# Designing a minibinder against a glycosidase

The target is a glycosidase, or possibly one domain of it: MMDYVNGLWVNPRKVPNINSELNEDQPFITPEGNELWFTGQSRLGYPGPAIFRSLKTKDGWREPEEIVSNFAGEPVLDAQGNLYFVHHYVTKNMKIIEADIYVAYKK

Starting binder: GVTARVEGNTAIATDDDDPDAEIRLELIQASSPRRRPVASALRDADGVLRLIVARAPIDPSDPEDVLALQDYTRLFSAQ

Folding the sequences together gives this model.
Amino acid sequence: MMDYVNGLWVNPRKVPNINSELNEDQPFITPEGNELWFTGQSRLGYPGPAIFRSLKTKDGWREPEEIVSNFAGEPVLDAQGNLYFVHHYVTKNMKIIEADIYVAYKK
Amino acid sequence: GVTARVEGNTAIATDDDDPDAEIRLELIQASSPRRRPVASALRDADGVLRLIVARAPIDPSDPEDVLALQDYTRLFSAQ
Repeated sequence: MMDYVNGLWVNPRKVPNINSELNEDQPFITPEGNELWFTGQSRLGYPGPAIFRSLKTKDGWREPEEIVSNFAGEPVLDAQGNLYFVHHYVTKNMKIIEADIYVAYKK
Repeated sequence: GVTARVEGNTAIATDDDDPDAEIRLELIQASSPRRRPVASALRDADGVLRLIVARAPIDPSDPEDVLALQDYTRLFSAQ
């Protein structure tokens, strides 16, 4: 982690996630070791958990990108790169009324 | 322009002006078969194609279906 290392904001988060507090959970790393998918708290203002992806570069792991929002989690990829995840359908009173499984196809 | 459609249990977002842009999301297991997915799509402020999927209520006078009106799913870009 170099440059970034430095510069930037990096730091420190070596253990990649721990810094974040706590909502980084259920990690999945691709077999090539170059993508890390995980469940965390939304950073785009949606309620509930969201699914994030961080790509590894020669300088380390990039800032995660929020890929699926709104009570989504448990990401896993298949051998073709399709993303499977669980979405909970939640009422405004925070009651879970459905737990559904989706696949998002890699293009 | 950006459009969305549903084919069976698969929601699809495309952009007529960008043939590389496509998101396909399939509901492969649901605990309530009564509600059907509805989809819309947009490009967000950063230009990323987003597919938004909701499960529309089938009967708005049914309290369980009314509770389902608040679907917040937002899904990833077609890159």

Nothing here was measured: all structures and effects on binding are computed predictions.

## Trial 1: I28→F/Q29→R/R50→W

The I28→F/Q29→R/R50→W variant's predicted engagement with the target fades sharply. In the starting binder, I28 and Q29 pair their backbones with target I101, while R50 only grazes target E66. The variant cannot be placed reliably, so no contacts reveal which substitution hurts.

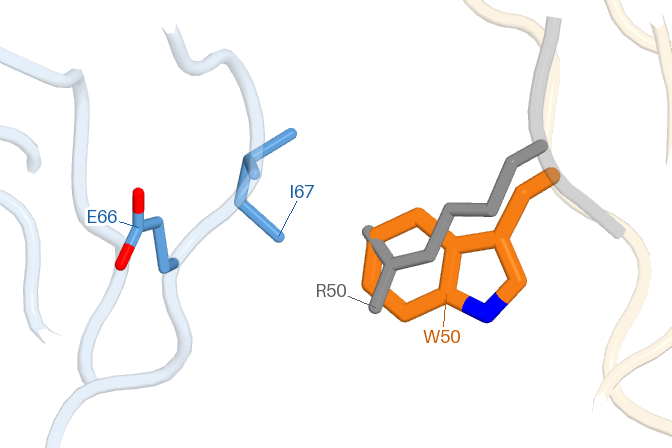
R50→W near target E66 and I67, overlaid on the earlier pose, with the old side chain gray, the new one orange and target residues blue. Each close-up shows one of several predicted models, with close polar atoms joined by dashes; the text follows the consensus of the predictions, so the two can differ.

## Trial 2: E22→Q/A30→V/A68→K

Given E22→Q/A30→V/A68→K, the model expects greatly diminished binding. Binder E22 originally rests against target K107, A30 brushes target D100, and A68 sits against target Y89. Lysine might crowd that spot, but without a dependable new pose this is a guess.

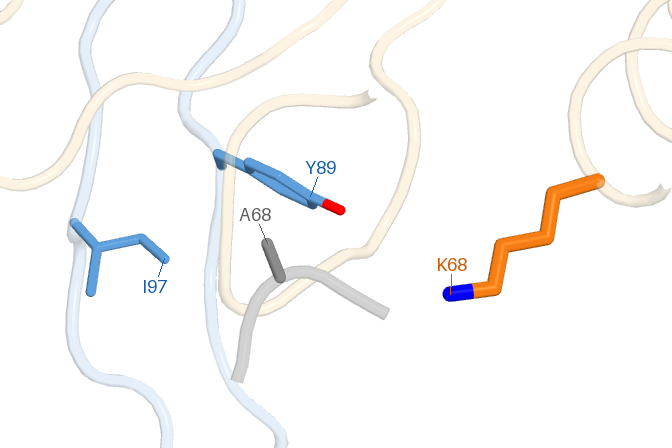
A68→K near target Y89 and I97, overlaid on the earlier pose.

## Trial 3: L27→V/A30→Q/F76→W

Following L27→V/A30→Q/F76→W, the binder is predicted to hold far less tightly. Its L27 originally lies against target D100 and Y102, and its F76 against target I67. Shorter valine may lose reach, though the new placement is too uncertain to tell.

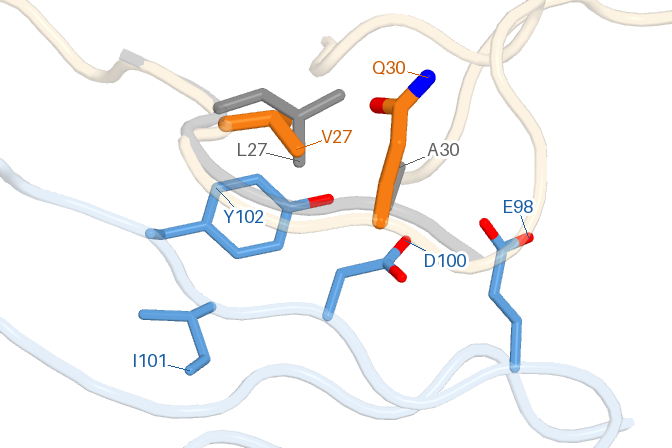
L27→V/A30→Q with target E98, D100, I101 and Y102.

## Trial 4: L25→Q/Y72→Q

With L25→Q/Y72→Q, modelled engagement drops steeply. L25, in binder strand 3, covers target F85, Y102 and A104, whereas binder Y72 makes only glancing contact. No clear pose emerges, but a polar amide plausibly suits that hydrophobic patch poorly.

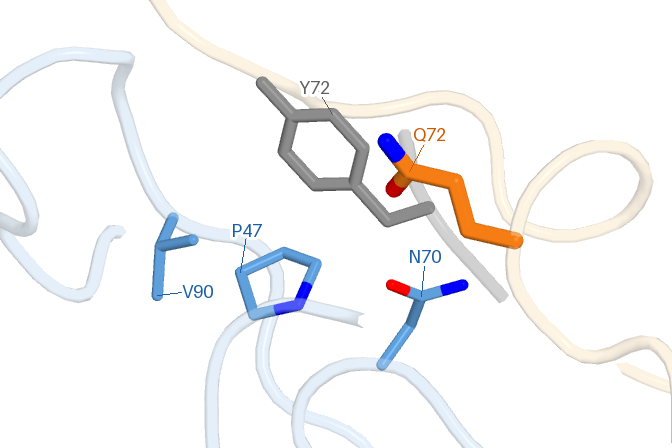
Y72→Q with target P47, N70 and V90.

## Trial 5: L27→I/L67→N/A68→S

Given L27→I/L67→N/A68→S, the model expects weaker binding. The binder shifts: I27 keeps target Y102 but loses D100, N67 gives up target T91, and S68 lacks alanine's backbone hydrogen bond to target Y89. These losses may outweigh the contacts gained elsewhere.

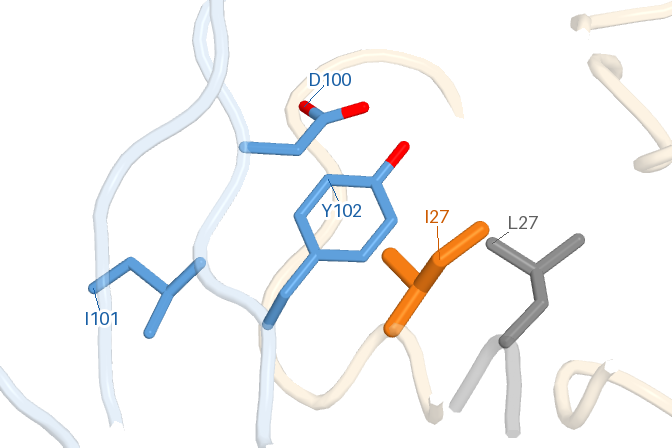
L27→I with target D100, I101 and Y102.

## Trial 6: R24→L/V53→T/L75→H

After R24→L/V53→T/L75→H, predicted binding is much looser. Binder R24 originally pairs with target Y105, while V53 skims target Y102 and L75 skims target I67 and V68. Added polarity beside those hydrophobic residues could be costly, but there is no trustworthy pose to check.

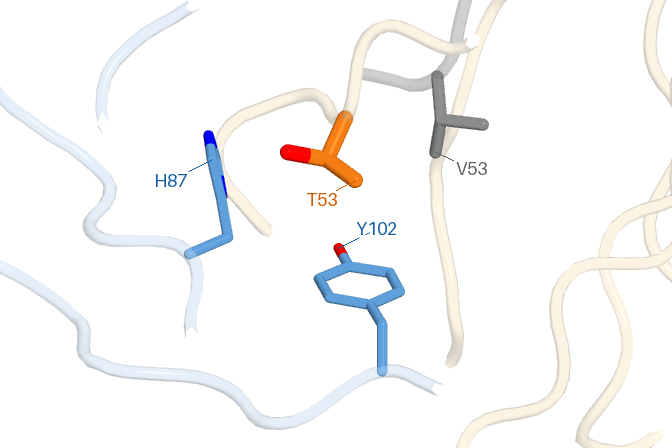
V53→T near target H87 and Y102, overlaid on the earlier pose.

## Trial 7: R24→L/S31→Y/R35→E

The R24→L/S31→Y/R35→E variant's computed engagement falls far below that of the start, still the best design so far. In the original binder loop, S31 hydrogen-bonds to target D100 and R35 forms a salt bridge with target E98. Glutamate would likely repel this acidic patch, although the variant has no reliable pose and the charge reversal is not tested alone.

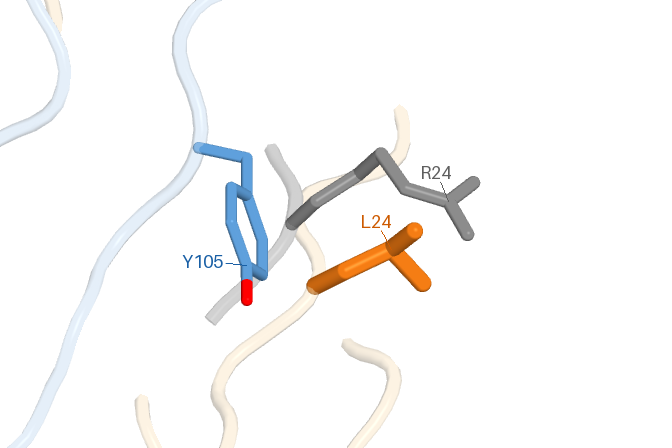
R24→L with target Y105.

## Trial 8: A68→G/Y72→R/T73→L

Given A68→G/Y72→R/T73→L, the model expects improved binding. Positions 72 and 73 of binder strand 6 previously only brushed the target. Now R72 makes a backbone hydrogen bond to target N70, and L73 nestles against target F85, H87 and Y102. Covering those rings with leucine plausibly outweighs G68's loss of target Y89. All three substitutions carry forward.

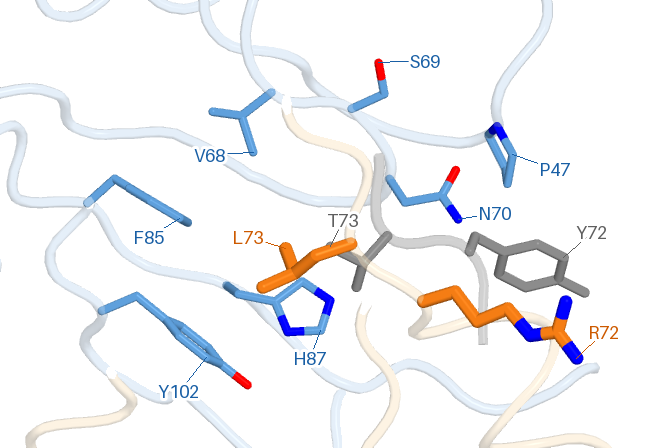
Y72→R/T73→L with target S69, N70, F85, H87 and Y102.

## Trial 9: E26→D/A30→I/L67→F

Following E26→D/A30→I/L67→F, the binder is expected to hold far less tightly than the trial 8 design. Its D26 preserves the bonds to target V103 and Y105, but neither I30 nor F67 finds a steady partner, and L67's contact with target T91 disappears. Binder L27 and I28 also lose some packing, which may contribute.

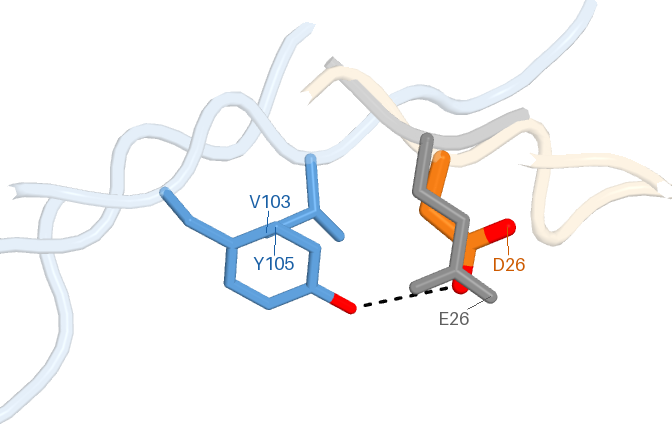
E26→D with target V103 and Y105.

## Trial 10: L67→Q/D71→I

The L67→Q/D71→I variant's predicted engagement intensifies. The pose shifts, and binder position 67 trades target T91 for F71 and V90, pairing with the V90 backbone. Binder position 71 leaves target Y89 for F85, H87 and Y102, a ring-lined patch that should suit isoleucine better than charged aspartate. Both substitutions are kept.

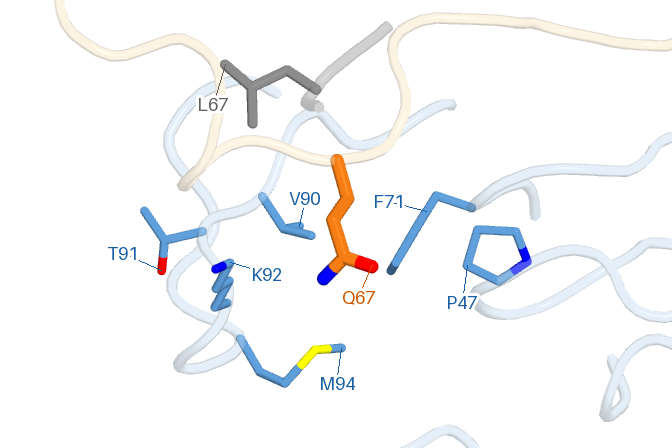
L67→Q with target F71, V90 and T91, the old binder overlaid on the new pose.

## Trial 11: R34→D/F76→W/Q79→W

Given R34→D/F76→W/Q79→W, the model expects essentially unaltered binding. Binder position 34 has no stable contact either way. W76 adds target R53 and L83 while losing K106, and W79 reaches target L55. However, binder Q67 and G68 lose backbone bonds to target V90 and H87, perhaps cancelling the gain. The trial 10 design stays.

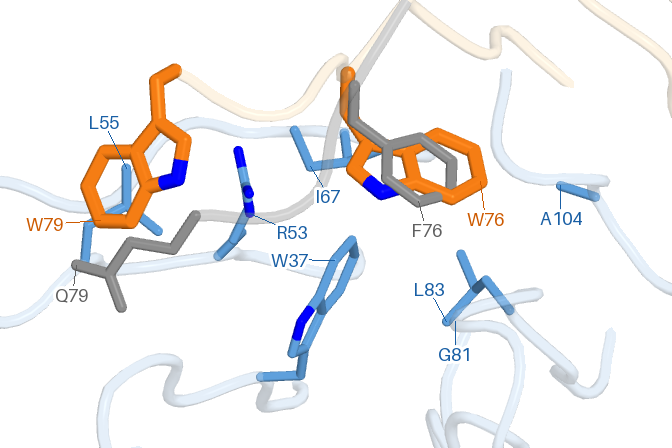
F76→W/Q79→W with target W37, R53, L55, I67, L83 and A104.

## Trial 12: L25→M/I28→V/Q67→N

After L25→M/I28→V/Q67→N, predicted binding is about as tight as in the best design so far. Binder M25 loses target A104 and V28 loses target Y84, but the backbone bonds from V28 to target I101 and from N67 to target V90 survive. These conservative changes seem to preserve what matters, though none is adopted.

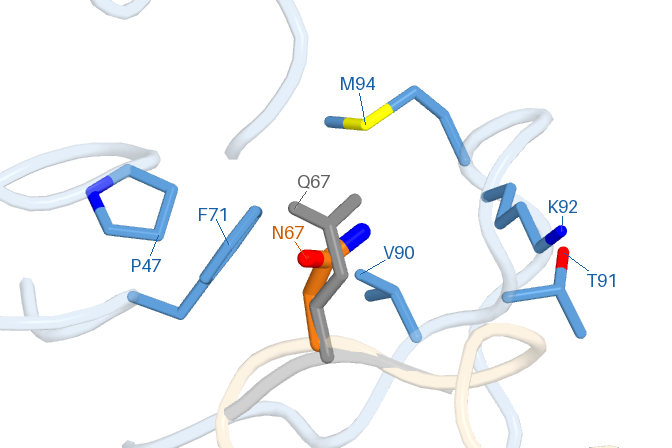
Q67→N with target F71, V90 and T91.

## Trial 13: D20→E/Q29→S/V66→I

With D20→E/Q29→S/V66→I, modelled engagement remains steady. Binder E20 still just grazes target K107, S29 still pairs with target I101, and I66 still meets target Y89 and I97. Position 29 appears to work mainly through its backbone. These substitutions are left behind.

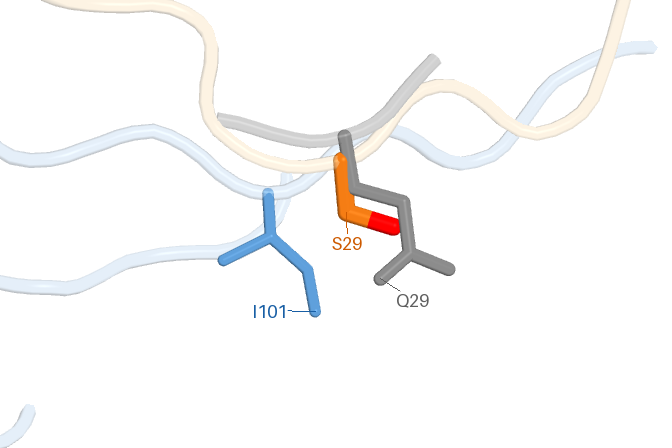
Q29→S with target I101.

## Trial 14: E26→D/Q70→L/R74→H

Given E26→D/Q70→L/R74→H, the model expects diminished binding. The binder's shorter D26 stops packing against target V103, and L70 loses the backbone bond to target N70. H74 still pairs with target I67 but loses its packing there and the salt bridge to target E65, probably because histidine is shorter than arginine and mostly neutral. Any of these could contribute.

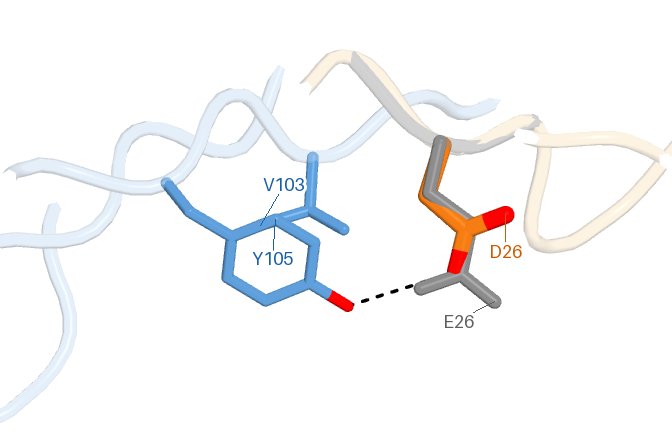
E26→D with target V103 and Y105.

## Trial 15: L27→W/G68→T

Following L27→W/G68→T, the binder is predicted to hold less tightly. Its T68 exchanges a bond to target H87 for bonds to V90 and contact with F71. Meanwhile, binder W27 loses target D100, and nearby Q29 and S31 lose backbone bonds to target I101 and D100. Bulky tryptophan may be prying up the end of strand 3.

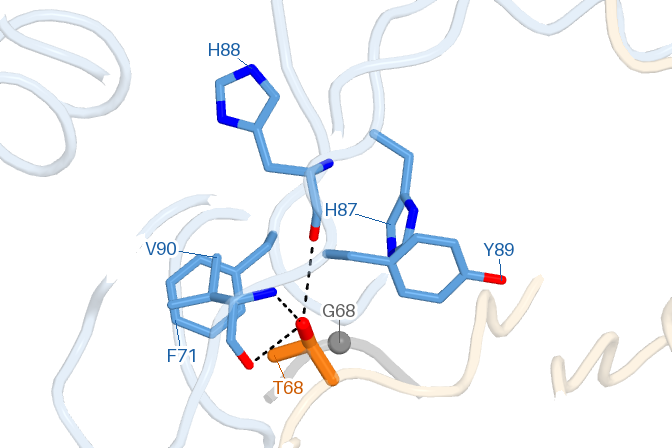
G68→T with target F71, H87, H88, Y89 and V90.

## Trial 16: Q29→R/L69→S/Q70→P

The Q29→R/L69→S/Q70→P variant's predicted engagement strengthens over the trial 10 design. Where binder L69 leaned on target Y89, S69 touches target F71 and hydrogen-bonds with H87, H88 and V90. Its small hydroxyl side chain can bond to the target backbone as leucine's side chain cannot.

Binder P70 retains the bond to target N70 and may stiffen the loop. R29 keeps pairing with target I101, suggesting that arginine here need not explain trial 1. Losses include binder E22's salt bridge to target K107 and Q67's pairing with target V90. All three substitutions are kept, and their contributions cannot be separated.

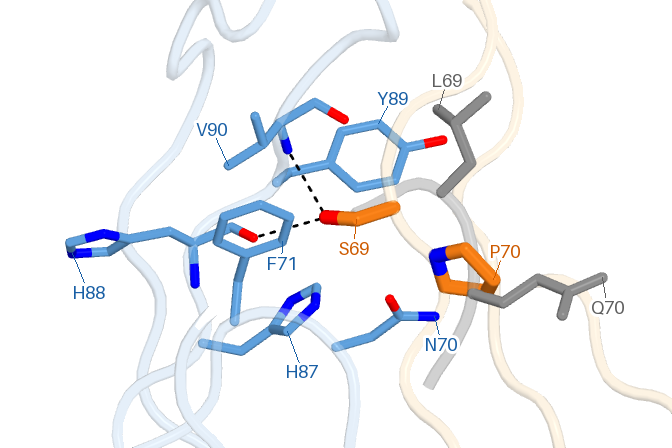
L69→S/Q70→P with target N70, F71, H87, H88, Y89 and V90.

## What this target wants

The best design overall comes from trial 16 and is predicted to bind far better than the start. It carries Q29→R/L67→Q/A68→G/L69→S/Q70→P/D71→I/Y72→R/T73→L.

Final sequence: GVTARVEGNTAIATDDDDPDAEIRLELIRASSPRRRPVASALRDADGVLRLIVARAPIDPSDPEDVQGSPIRLRLFSAQ

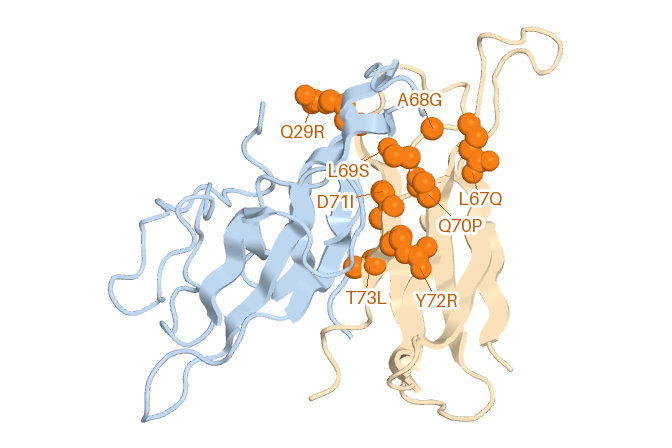
The final complex, with the target pale blue, the binder pale orange and side chains that differ from the start as orange spheres.

The predictions favor backbone pairing along both strand 3, which follows target I101 to Y105, and strand 6, which follows target I67 to S69. Medium-sized hydrophobic side chains suit binder positions 25, 27, 28, 71 and 73. L25 and I71 share target F85 and Y102, while L73 ends up against target I67 and A104. An aromatic residue at binder position 76 covers target W37.

Around this core, the predictions favor binder arginines at 35 and 55 facing the target's E98/D100 patch, and at 74 facing target E65. They also favor a compact G68, S69, P70 binder loop, with serine bonding to the backbone of target H88 and V90. Binder position 29 tolerates varied polar side chains.

Because substitutions were tested in groups, the warnings are tentative. The predictions argue against a polar residue at binder position 25, great bulk at 27, anything larger than alanine at 30, an acid at 35 and losing the arginine at 74. Extra packing brings no predicted gain in the variants that trade away backbone bonds for it.